A protein surface that mixes oily side chains with charged and polar ones poses a chemical problem. Covering the oily groups is favorable, but every polar group stripped of water needs a new partner. The target here, RPABC3 from Cuscuta sect. Cleistogrammica, a subunit shared by RNA polymerases I, II and III, offers such a surface. All structures and binding outcomes below come from computation, not measurement.

Target sequence: MSNIVFDETFKIVGIDVDGKIYDKVSRIDAKGEDGITDMVLDINSEIYPVFVNKLYRMVLSRTLDLGGSDNHPEGKTISLADKFEYIMHGLLYKVAEESSKVAVYISFGGLQLKLCSAPLNMSKFKLDQRLFLLLRKI

Starting minibinder, 80 residues: MSARFRLRPVSVQEFDDLDAFLAAIDEAIASLPRDNPPIIRALPGPRGRRYRLVIYTTEDADPGRYRFYLDDPPLAERAQ

The predicted pose of the binder on its target:
Amino acid sequence: MSNIVFDETFKIVGIDVDGKIYDKVSRIDAKGEDGITDMVLDINSEIYPVFVNKLYRMVLSRTLDLGGSDNHPEGKTISLADKFEYIMHGLLYKVAEESSKVAVYISFGGLQLKLCSAPLNMSKFKLDQRLFLLLRKI
Amino acid sequence: MSARFRLRPVSVQEFDDLDAFLAAIDEAIASLPRDNPPIIRALPGPRGRRYRLVIYTTEDADPGRYRFYLDDPPLAERAQ
Repeated sequence: MSNIVFDETFKIVGIDVDGKIYDKVSRIDAKGEDGITDMVLDINSEIYPVFVNKLYRMVLSRTLDLGGSDNHPEGKTISLADKFEYIMHGLLYKVAEESSKVAVYISFGGLQLKLCSAPLNMSKFKLDQRLFLLLRKI
Repeated sequence: MSARFRLRPVSVQEFDDLDAFLAAIDEAIASLPRDNPPIIRALPGPRGRRYRLVIYTTEDADPGRYRFYLDDPPLAERAQ
């Protein structure tokens, strides 16, 4: 089975829109290109600045190994880490229903993710699941 | 006028070898407290030093206060 539990392209629609100021952290509001997913994400913007109206691929994965089958020869490592620019590791601590959608909440050492989408898109998430978040510019 | 959430770097390690980088990530995750997992950056650099593992902590911050209650808790500390 795939180790990737979520994979979507997001457009950044706002940064720090509530006026709250955090040292080296930005809170990002983004909308999925699928038309149904909303994301609120805290990132270390000192080392990885992002920009409004730009597109980013966001992947949540149980491992950094490439998903699906893992039948590579010895000595050749293939990793999601080489395909992405920014990686955080965190813990899924809450699953909630919001209207007709499902919201999951993940903490990355205190940096928060709220991800809300249709139930079918959210079926691979489990409470207490440890996940890597991976981000890259498109 | 605002609450602070502070990232404090604890260690920085650099690698050219992907396998060494992945092993360091696994070790960092295994050795850190459950509620304070590392913040990891993989950065494909312009040369040689391809991977940088930066471990941050929020131990100098109040993690409970700065967990960013996405459910809009009634005690949002920055509003006042």

Mutations are always in the binder, and each variant is built on and compared with the running best. That is initially the starting design, which the modelling cannot place on the target with confidence.

What does F5Y+F21D do? Binder F5 is in strand 1 and F21 in helix 1, with no reliable contacts yet.

Prediction: Predicted affinity falls, and the placement stays uncertain. An aspartate in place of an aromatic ring might weaken the binder's core, but no contacts are available to explain the result.

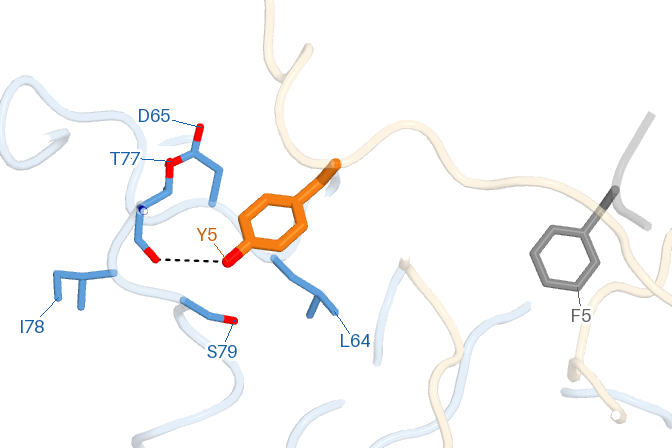
F5Y near target L64, T77, I78 and S79, with the old binder overlaid on the new pose; in close-ups the old side chain is gray, the new one orange and target residues blue. These views use one predicted model apiece and draw its polar contacts as dashes; the text follows the consensus of the predictions, so the two can differ.

How does I25Q+D71E compare? Binder I25 lies in helix 1 and D71 in a loop, neither with known partners.

Prediction: Predicted binding is weaker, again without a trustworthy pose. Glutamine makes an oily position polar, though its effect cannot be separated from that of the longer acid.

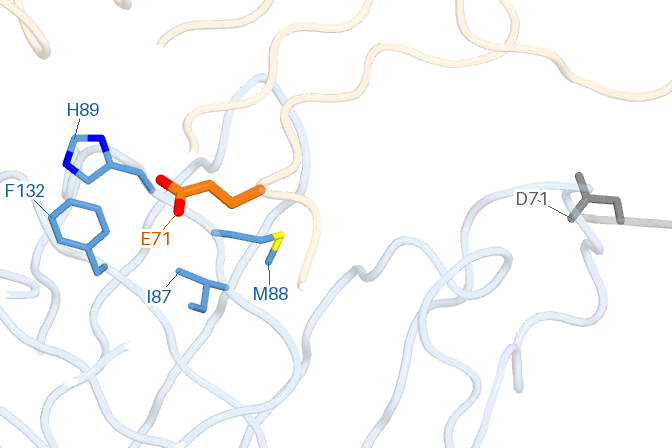
D71E with target I87, M88, H89 and F132, the old binder overlaid on the new pose.

What follows from L22P+R78M, which changes helix 1 and a loop, both still without defined contacts?

Prediction: Predicted affinity is lower, and no dependable pose emerges. Proline lacks the backbone NH that a helix uses for hydrogen bonding, so it may disturb the fold.

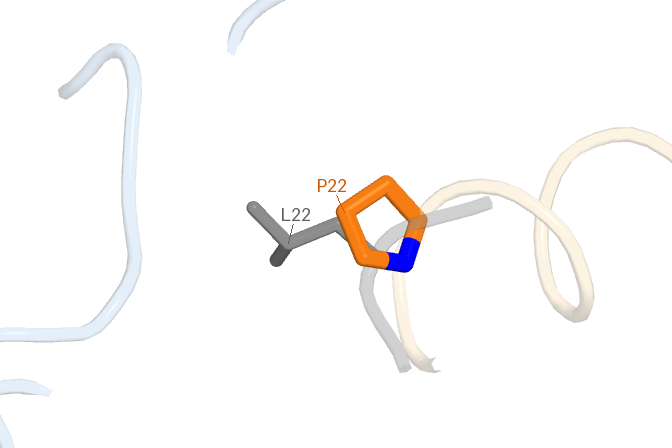
L22P, with the old binder overlaid on the new pose and no target residue near enough to draw.

What about P37S+V54F? Binder P37 is in a loop and V54 in strand 3, and neither has an established partner.

Prediction: Predicted affinity rises, and this variant becomes the running best. A credible pose appears, with binder F54 against target I47 and binder S37 grazing target H89, F108 and G109. The larger ring plausibly covers an oily spot while serine frees the loop's backbone, but either could be responsible.

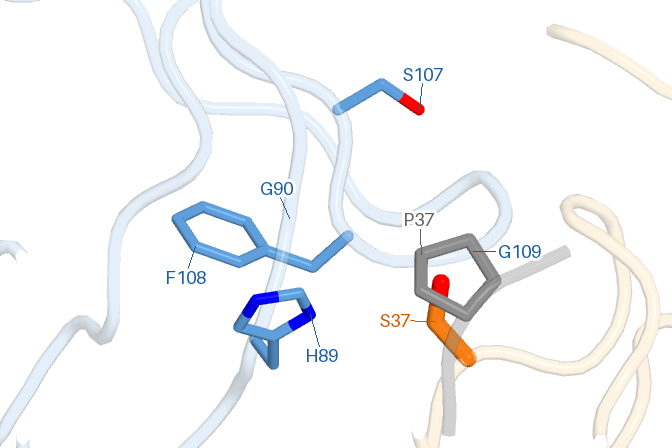
P37S beside target H89, F108 and G109.

Does R50D+Y66F change anything? Binder R50, in strand 3, forms a salt bridge with target D82, and loop residue Y66 rests on target G110.

Prediction: Predicted affinity is about the same, so the running best stands. Binder D50 has no lasting contact and F66 only brushes target Q112. The pose moves, and binder F5 loses its backbone bond to target D23, while binder R41 and L70 gain packing on target Y86 and K114, respectively. Gains may offset losses.

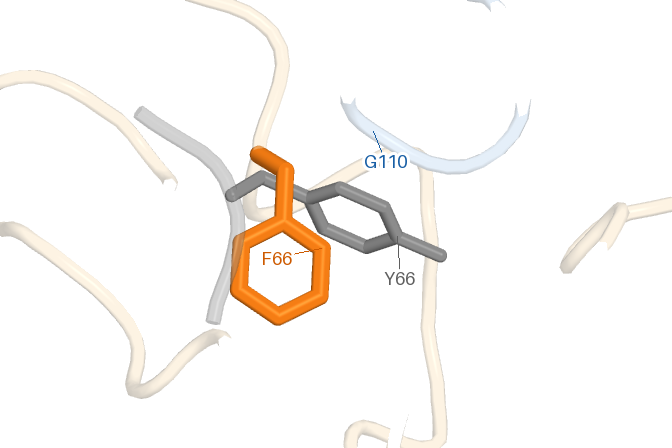
Y66F next to target G110.

How does D35T+P74M fare? Both are in binder loops, where D35 skims target G109 and P74 lies against target Y93.

Prediction: Predicted binding is essentially unchanged, and neither mutation is kept. In a shifted pose, binder T35 still skims target G109, and M74 just reaches target Q112. The proline's contact seems dispensable.

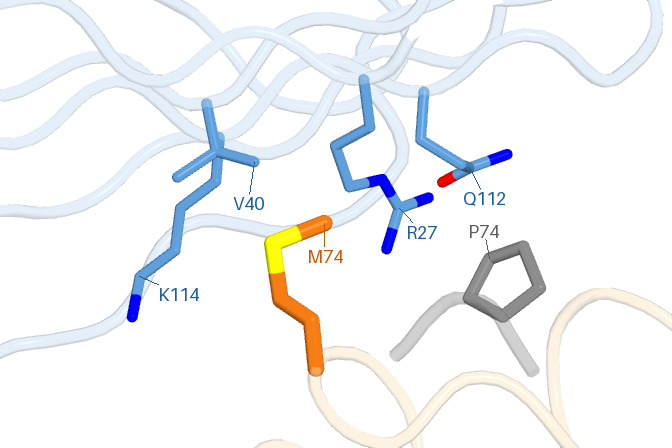
P74M with target R27, V40, Q112 and K114, the old binder overlaid on the new pose.

What is the effect of S37E+R67I? Binder loop residue S37 lightly touches target H89, F108 and G109, and loop residue R67 grazes target Q112.

Prediction: The pair is predicted to destabilize the complex, and the pose becomes unreliable. A larger, charged side chain may fit poorly where serine sat, although R67I could also contribute.

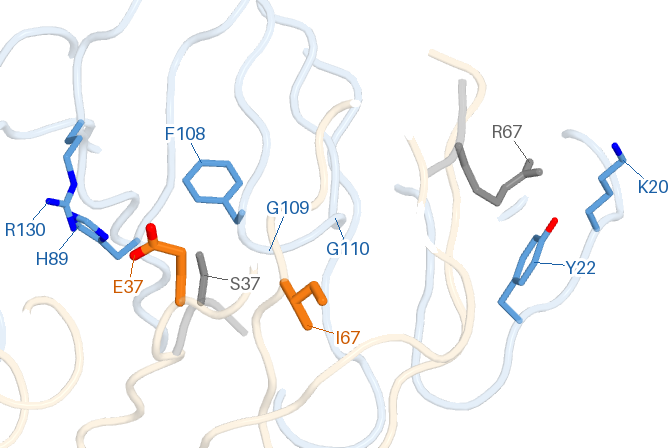
S37E+R67I with target residues including Y22, H89, F108 and G109.

Where does D72E+L75K lead? In a binder loop, D72 makes a salt bridge with target K94, while L75 has no consistent partner.

Prediction: Predicted affinity holds level, and the running best stays. Binder E72 gives up the bridge and only skims target Y93, and K75 finds no partner. Exposed ion pairs compete with water, which may be why this one seems worth little.

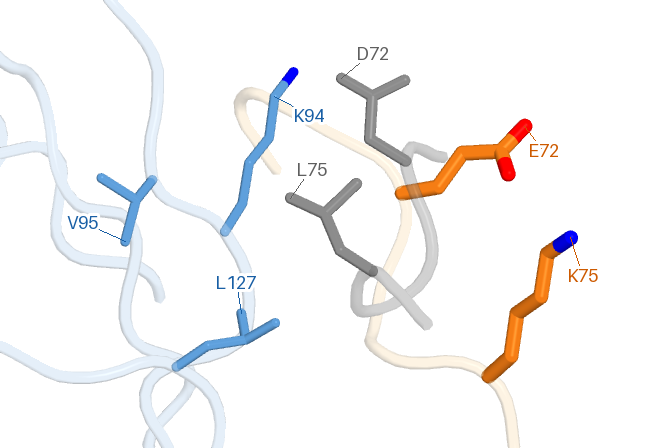
D72E+L75K near target K94, V95 and L127.

What happens with R41E+Y51N? Binder R41, in strand 2, hydrogen-bonds to the backbone of target I47 and packs against target I47 and Y48. Binder Y51, in strand 3, lies on target D82 and hydrogen-bonds to it.

Prediction: Predicted affinity falls, and the variant can no longer be placed reliably. Glutamate cannot donate arginine's hydrogen bond and brings negative charge toward an acidic region, while asparagine lacks tyrosine's reach. Either could explain the loss.

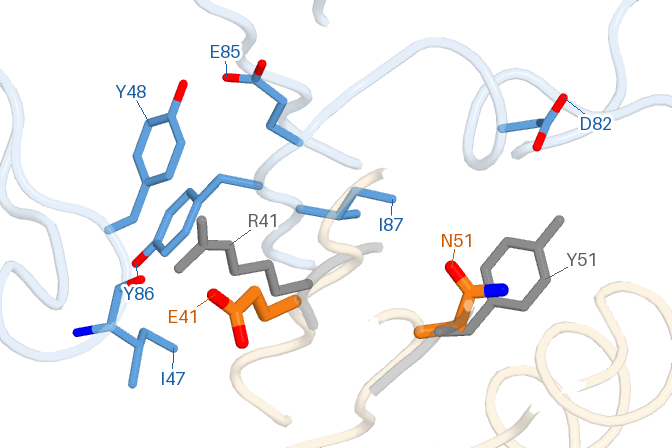
R41E+Y51N with target I47, Y48, D82 and E85.

How does R4K+Y69F perform? Binder loop residue R4 sits near the like-charged target K20. Loop residue Y69 has a backbone hydrogen bond with target Y93 and packs on target Q112.

Prediction: There is no clear change in predicted binding, and the variant is set aside. The pose adjusts, binder K4 has no persistent contact, and F69 keeps only the packing on target Q112. Relief of repulsion may balance the lost bond, or both may matter little.

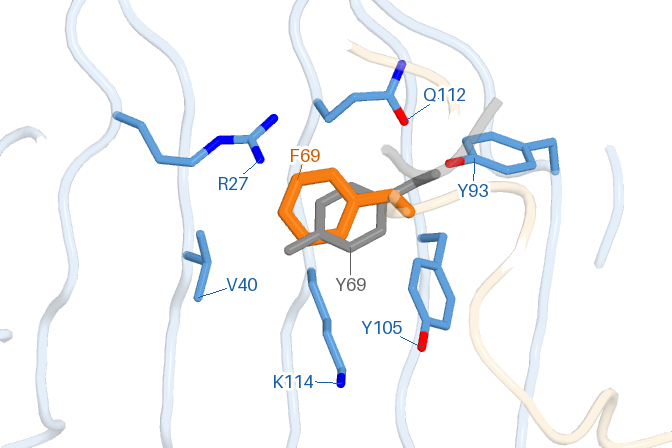
Y69F among target R27, Y93, Y105 and Q112.

What does F54Y+P73S bring? Binder F54, in strand 3, covers target I47, and loop residue P73 makes no regular contact.

Prediction: Predicted affinity is much as before, leaving the running best in place. Binder Y54 still covers target I47, and S73 remains free. With a change of pose, binder L22 meets target T77 and binder I39 meets target I47. Either aromatic ring appears to serve at 54.

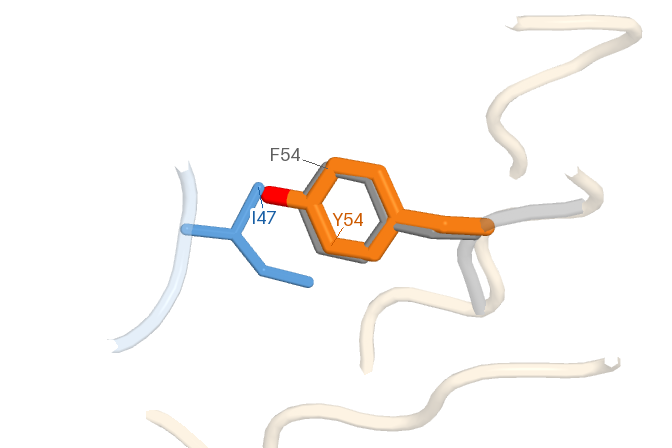
F54Y beside target I47.

And R34N+R41L? Binder loop residue R34 packs on target L91, close to the like-charged target R130. Binder R41, in strand 2, bonds to the target I47 backbone and rests against I47 and Y48.

Prediction: Predicted binding is about equal, and the pair is not retained. Binder N34 loses contact, while L41 packs on target I87 and pairs backbones with it. In the altered pose, binder I40 gains packing on target N44 and Y86, but binder L7 leaves target K24 and binder Y56 loses its bond to target E46. Arginine at 41 seems replaceable here, perhaps because the interface rearranges.

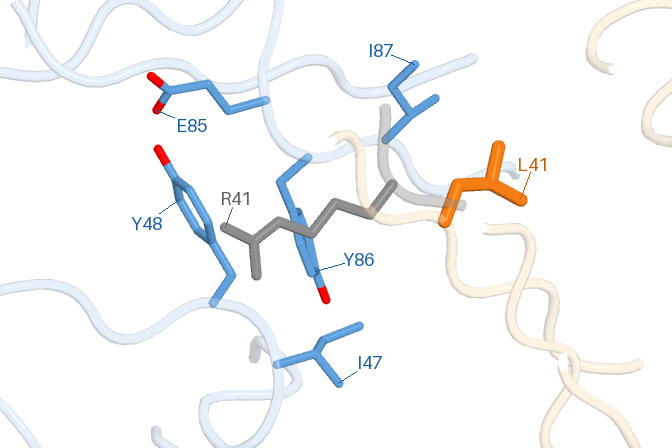
R41L with target I47, Y48, Y86 and I87.

What comes of F5L+A42V? Binder F5, in strand 1, packs on target Y22, V25 and L111 and pairs backbones with target D23. Binder A42, in strand 2, is only loosely in touch with target A81, F84, E85 and I87.

Prediction: The pair is predicted to stabilize the complex and is carried into the running best. Binder L5 keeps its contacts except target L111. Binder V42 forms a backbone hydrogen bond with target E85 and packs on target I87. Valine favors strands and may firm up this pairing, though neither mutation is tested alone.

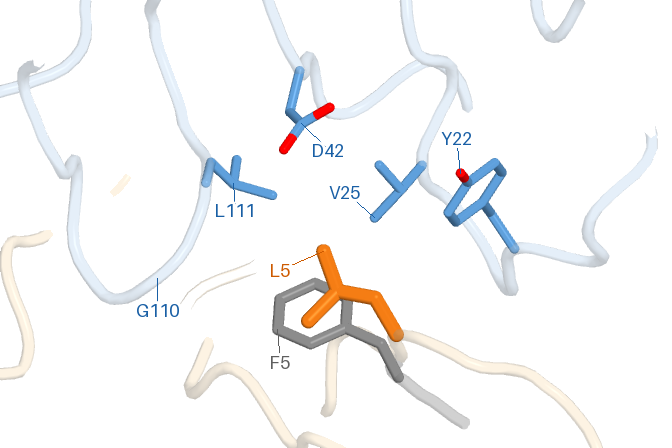
F5L with target Y22, V25 and L111.

How does L7V+R67Y turn out? Binder L7, in strand 1, pairs backbones with target D23 and packs against target K24, V25, N44 and L111. Loop residue R67 now has no stable partner.

Prediction: Predicted affinity is lower. Binder V7 keeps the backbone bond but no longer reaches target N44 or L111, and Y67 makes no lasting contact. Valine is probably too short, and new packing of binder I39 on target M88 and binder T58 on target L111 does not compensate.

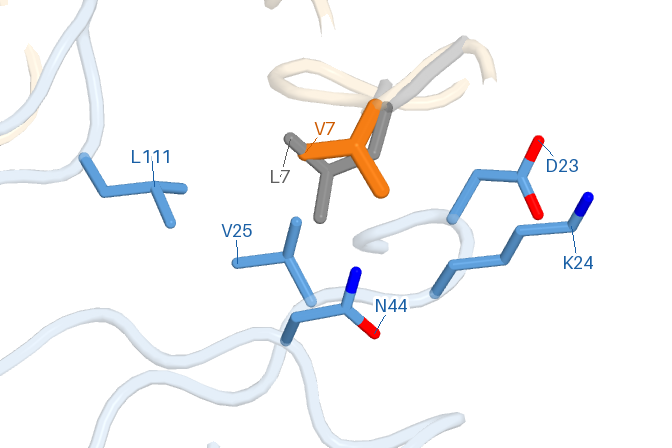
L7V with target D23, K24, V25, N44 and L111.

What does N36Q+I39N do? Binder loop residue N36 grazes target G109, and I39, in strand 2, makes only faint contact with target I87 and M88.

Prediction: Predicted binding is much stronger, making this the running best. Binder Q36 still grazes target G109, but N39 hydrogen-bonds to target N44. As the pose shifts, binder R6 forms a salt bridge with target D23, binder S37 bonds to the target F108 backbone, and binder P38 packs on target H89. Binder L22 and I25 leave target S79 and L64, respectively. An amide with a polar partner likely suits position 39 better than a poorly packed isoleucine, but the gain belongs to the pair.

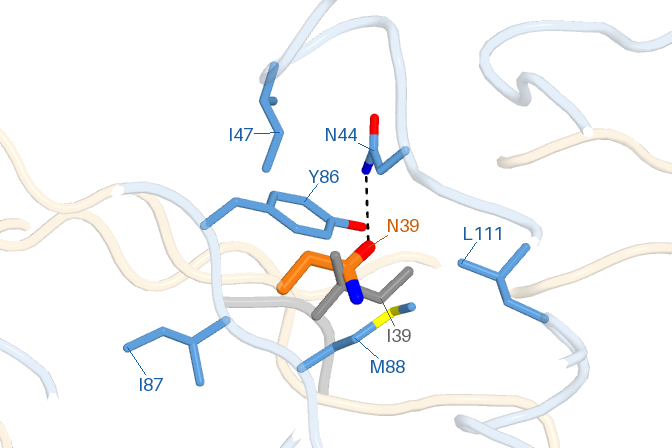
I39N with target N44, I47, I87 and M88.

What is expected of Y56W+A76F? Binder Y56, in strand 3, packs on target N44 and I47 and hydrogen-bonds to target E46. Loop residue A76 has no steady partner.

Prediction: Predicted affinity falls sharply. Binder W56 lies against target K24, N44 and E46, losing the hydrogen bond and the I47 contact, while F76 stays unengaged. Tyrosine probably fits because it puts its ring by an oily group and its hydroxyl by an acid.

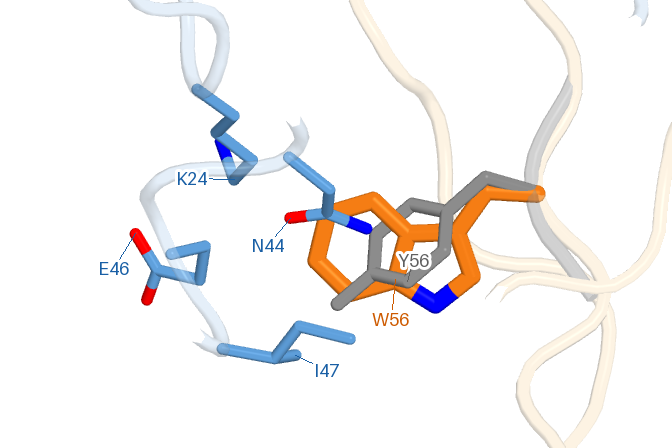
Y56W with target K24, N44, E46 and I47.

How does R41I+Y69E fare? Binder R41, in strand 2, now bonds to the backbones of target I47 and E85 and packs on I47 and Y48. Loop residue Y69 no longer has a consistent contact.

Prediction: Predicted binding is far weaker. Binder I41 packs on target N44, I47 and Y86 without those bonds, and E69 finds no partner. The pose slips, so binder V42 pairs with target I87 in place of I40, and binder S37 and N39 lose their hydrogen bonds. Since leucine was tolerated earlier, arginine may matter chiefly in this newer arrangement, or isoleucine's branching or Y69E may be to blame.

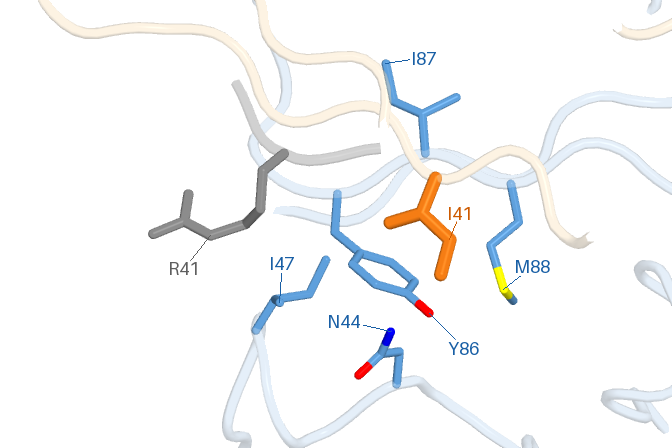
R41I with target N44, I47, Y86 and I87, the old binder overlaid on the new pose.

What about L5R+R78M? Binder L5, in strand 1, rests on target Y22 and V25 and pairs backbones with target D23. Loop residue R78 has no regular contact.

Prediction: This variant is predicted to destabilize the complex greatly. Binder R5 keeps target Y22 and the backbone bond but loses V25, and M78 remains unengaged. Binder R6 loses its salt bridge, although binder Y69 gains packing on target Y22 and R27. A charge likely suits this oily patch poorly, though R78M is not ruled out.

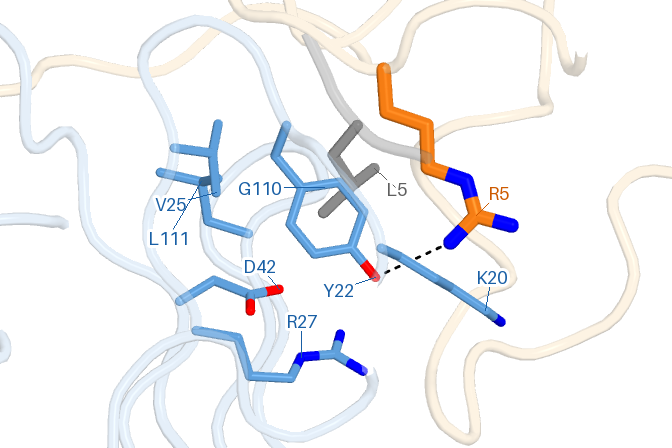
L5R with target K20, Y22, V25 and R27.

What results from R6M+V42M? Binder R6, in strand 1, packs against target D23 and forms a salt bridge with it. Binder V42, in strand 2, packs on target E85 and pairs backbones with it.

Prediction: Predicted affinity is much lower. Binder M6 touches target D23 without an ion pair, and M42 trades target E85 for A81. The pose moves, and binder S37 and R49 lose their bonds to the backbones of target F108 and D82, respectively. Lost charge pairing and disrupted strand pairing are both plausible causes.

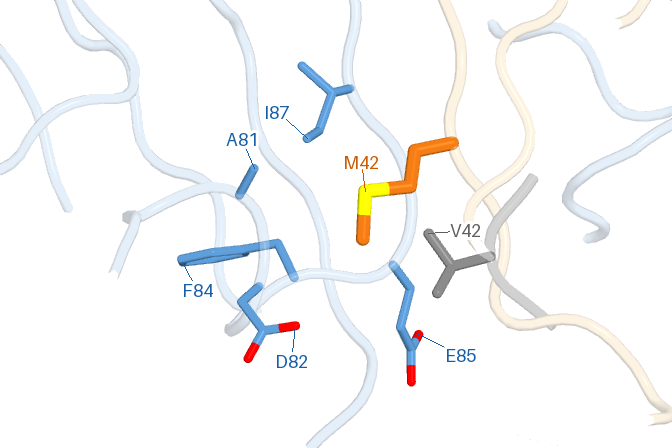
V42M with target A81, D82, E85 and I87, the old binder overlaid on the new pose.

The best design overall carries F5L+N36Q+P37S+I39N+A42V+V54F. Its predicted binding is far stronger than the starting design's, and its interface is modelled with confidence.

Final sequence: MSARLRLRPVSVQEFDDLDAFLAAIDEAIASLPRDQSPNIRVLPGPRGRRYRLFIYTTEDADPGRYRFYLDDPPLAERAQ

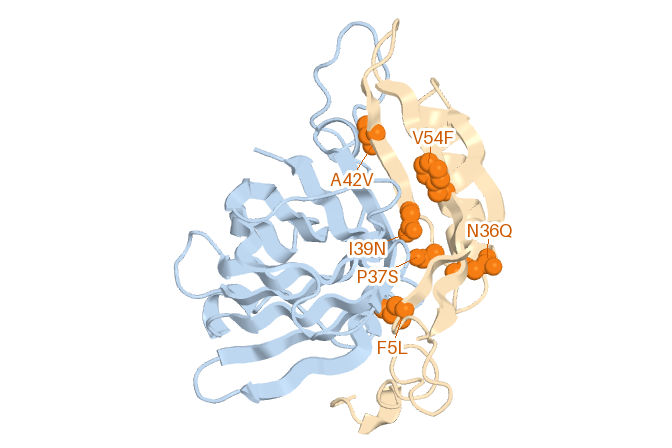
The whole final complex, with the target pale blue, the binder pale orange and side chains that differ from the start as orange spheres.

The predictions favor a binder that pairs with two target strands, using binder positions 4 to 7 along target I21 to D23, and positions 40 and 42 along target I87 and E85. On the first, they favor leucine at 5 and 7 over target Y22, V25 and L111, and arginine at 6 facing target D23. Around the second, they favor serine at 37 for the target F108 backbone, asparagine at 39 for target N44, arginine at 41 for the target I47 and E85 backbones, and valine at 42. Target I47 is covered by an aromatic ring at binder 54 and by tyrosine at 56, which also bonds to target E46, while binder Y51 bonds to target D82.

Because mutations come in pairs, these assignments are inferences. The predictions argue against charge at binder 5, acids at 37 or 41, a shorter side chain at 7, bulkier ones at 42 or 56, and loss of the positive charge at 6.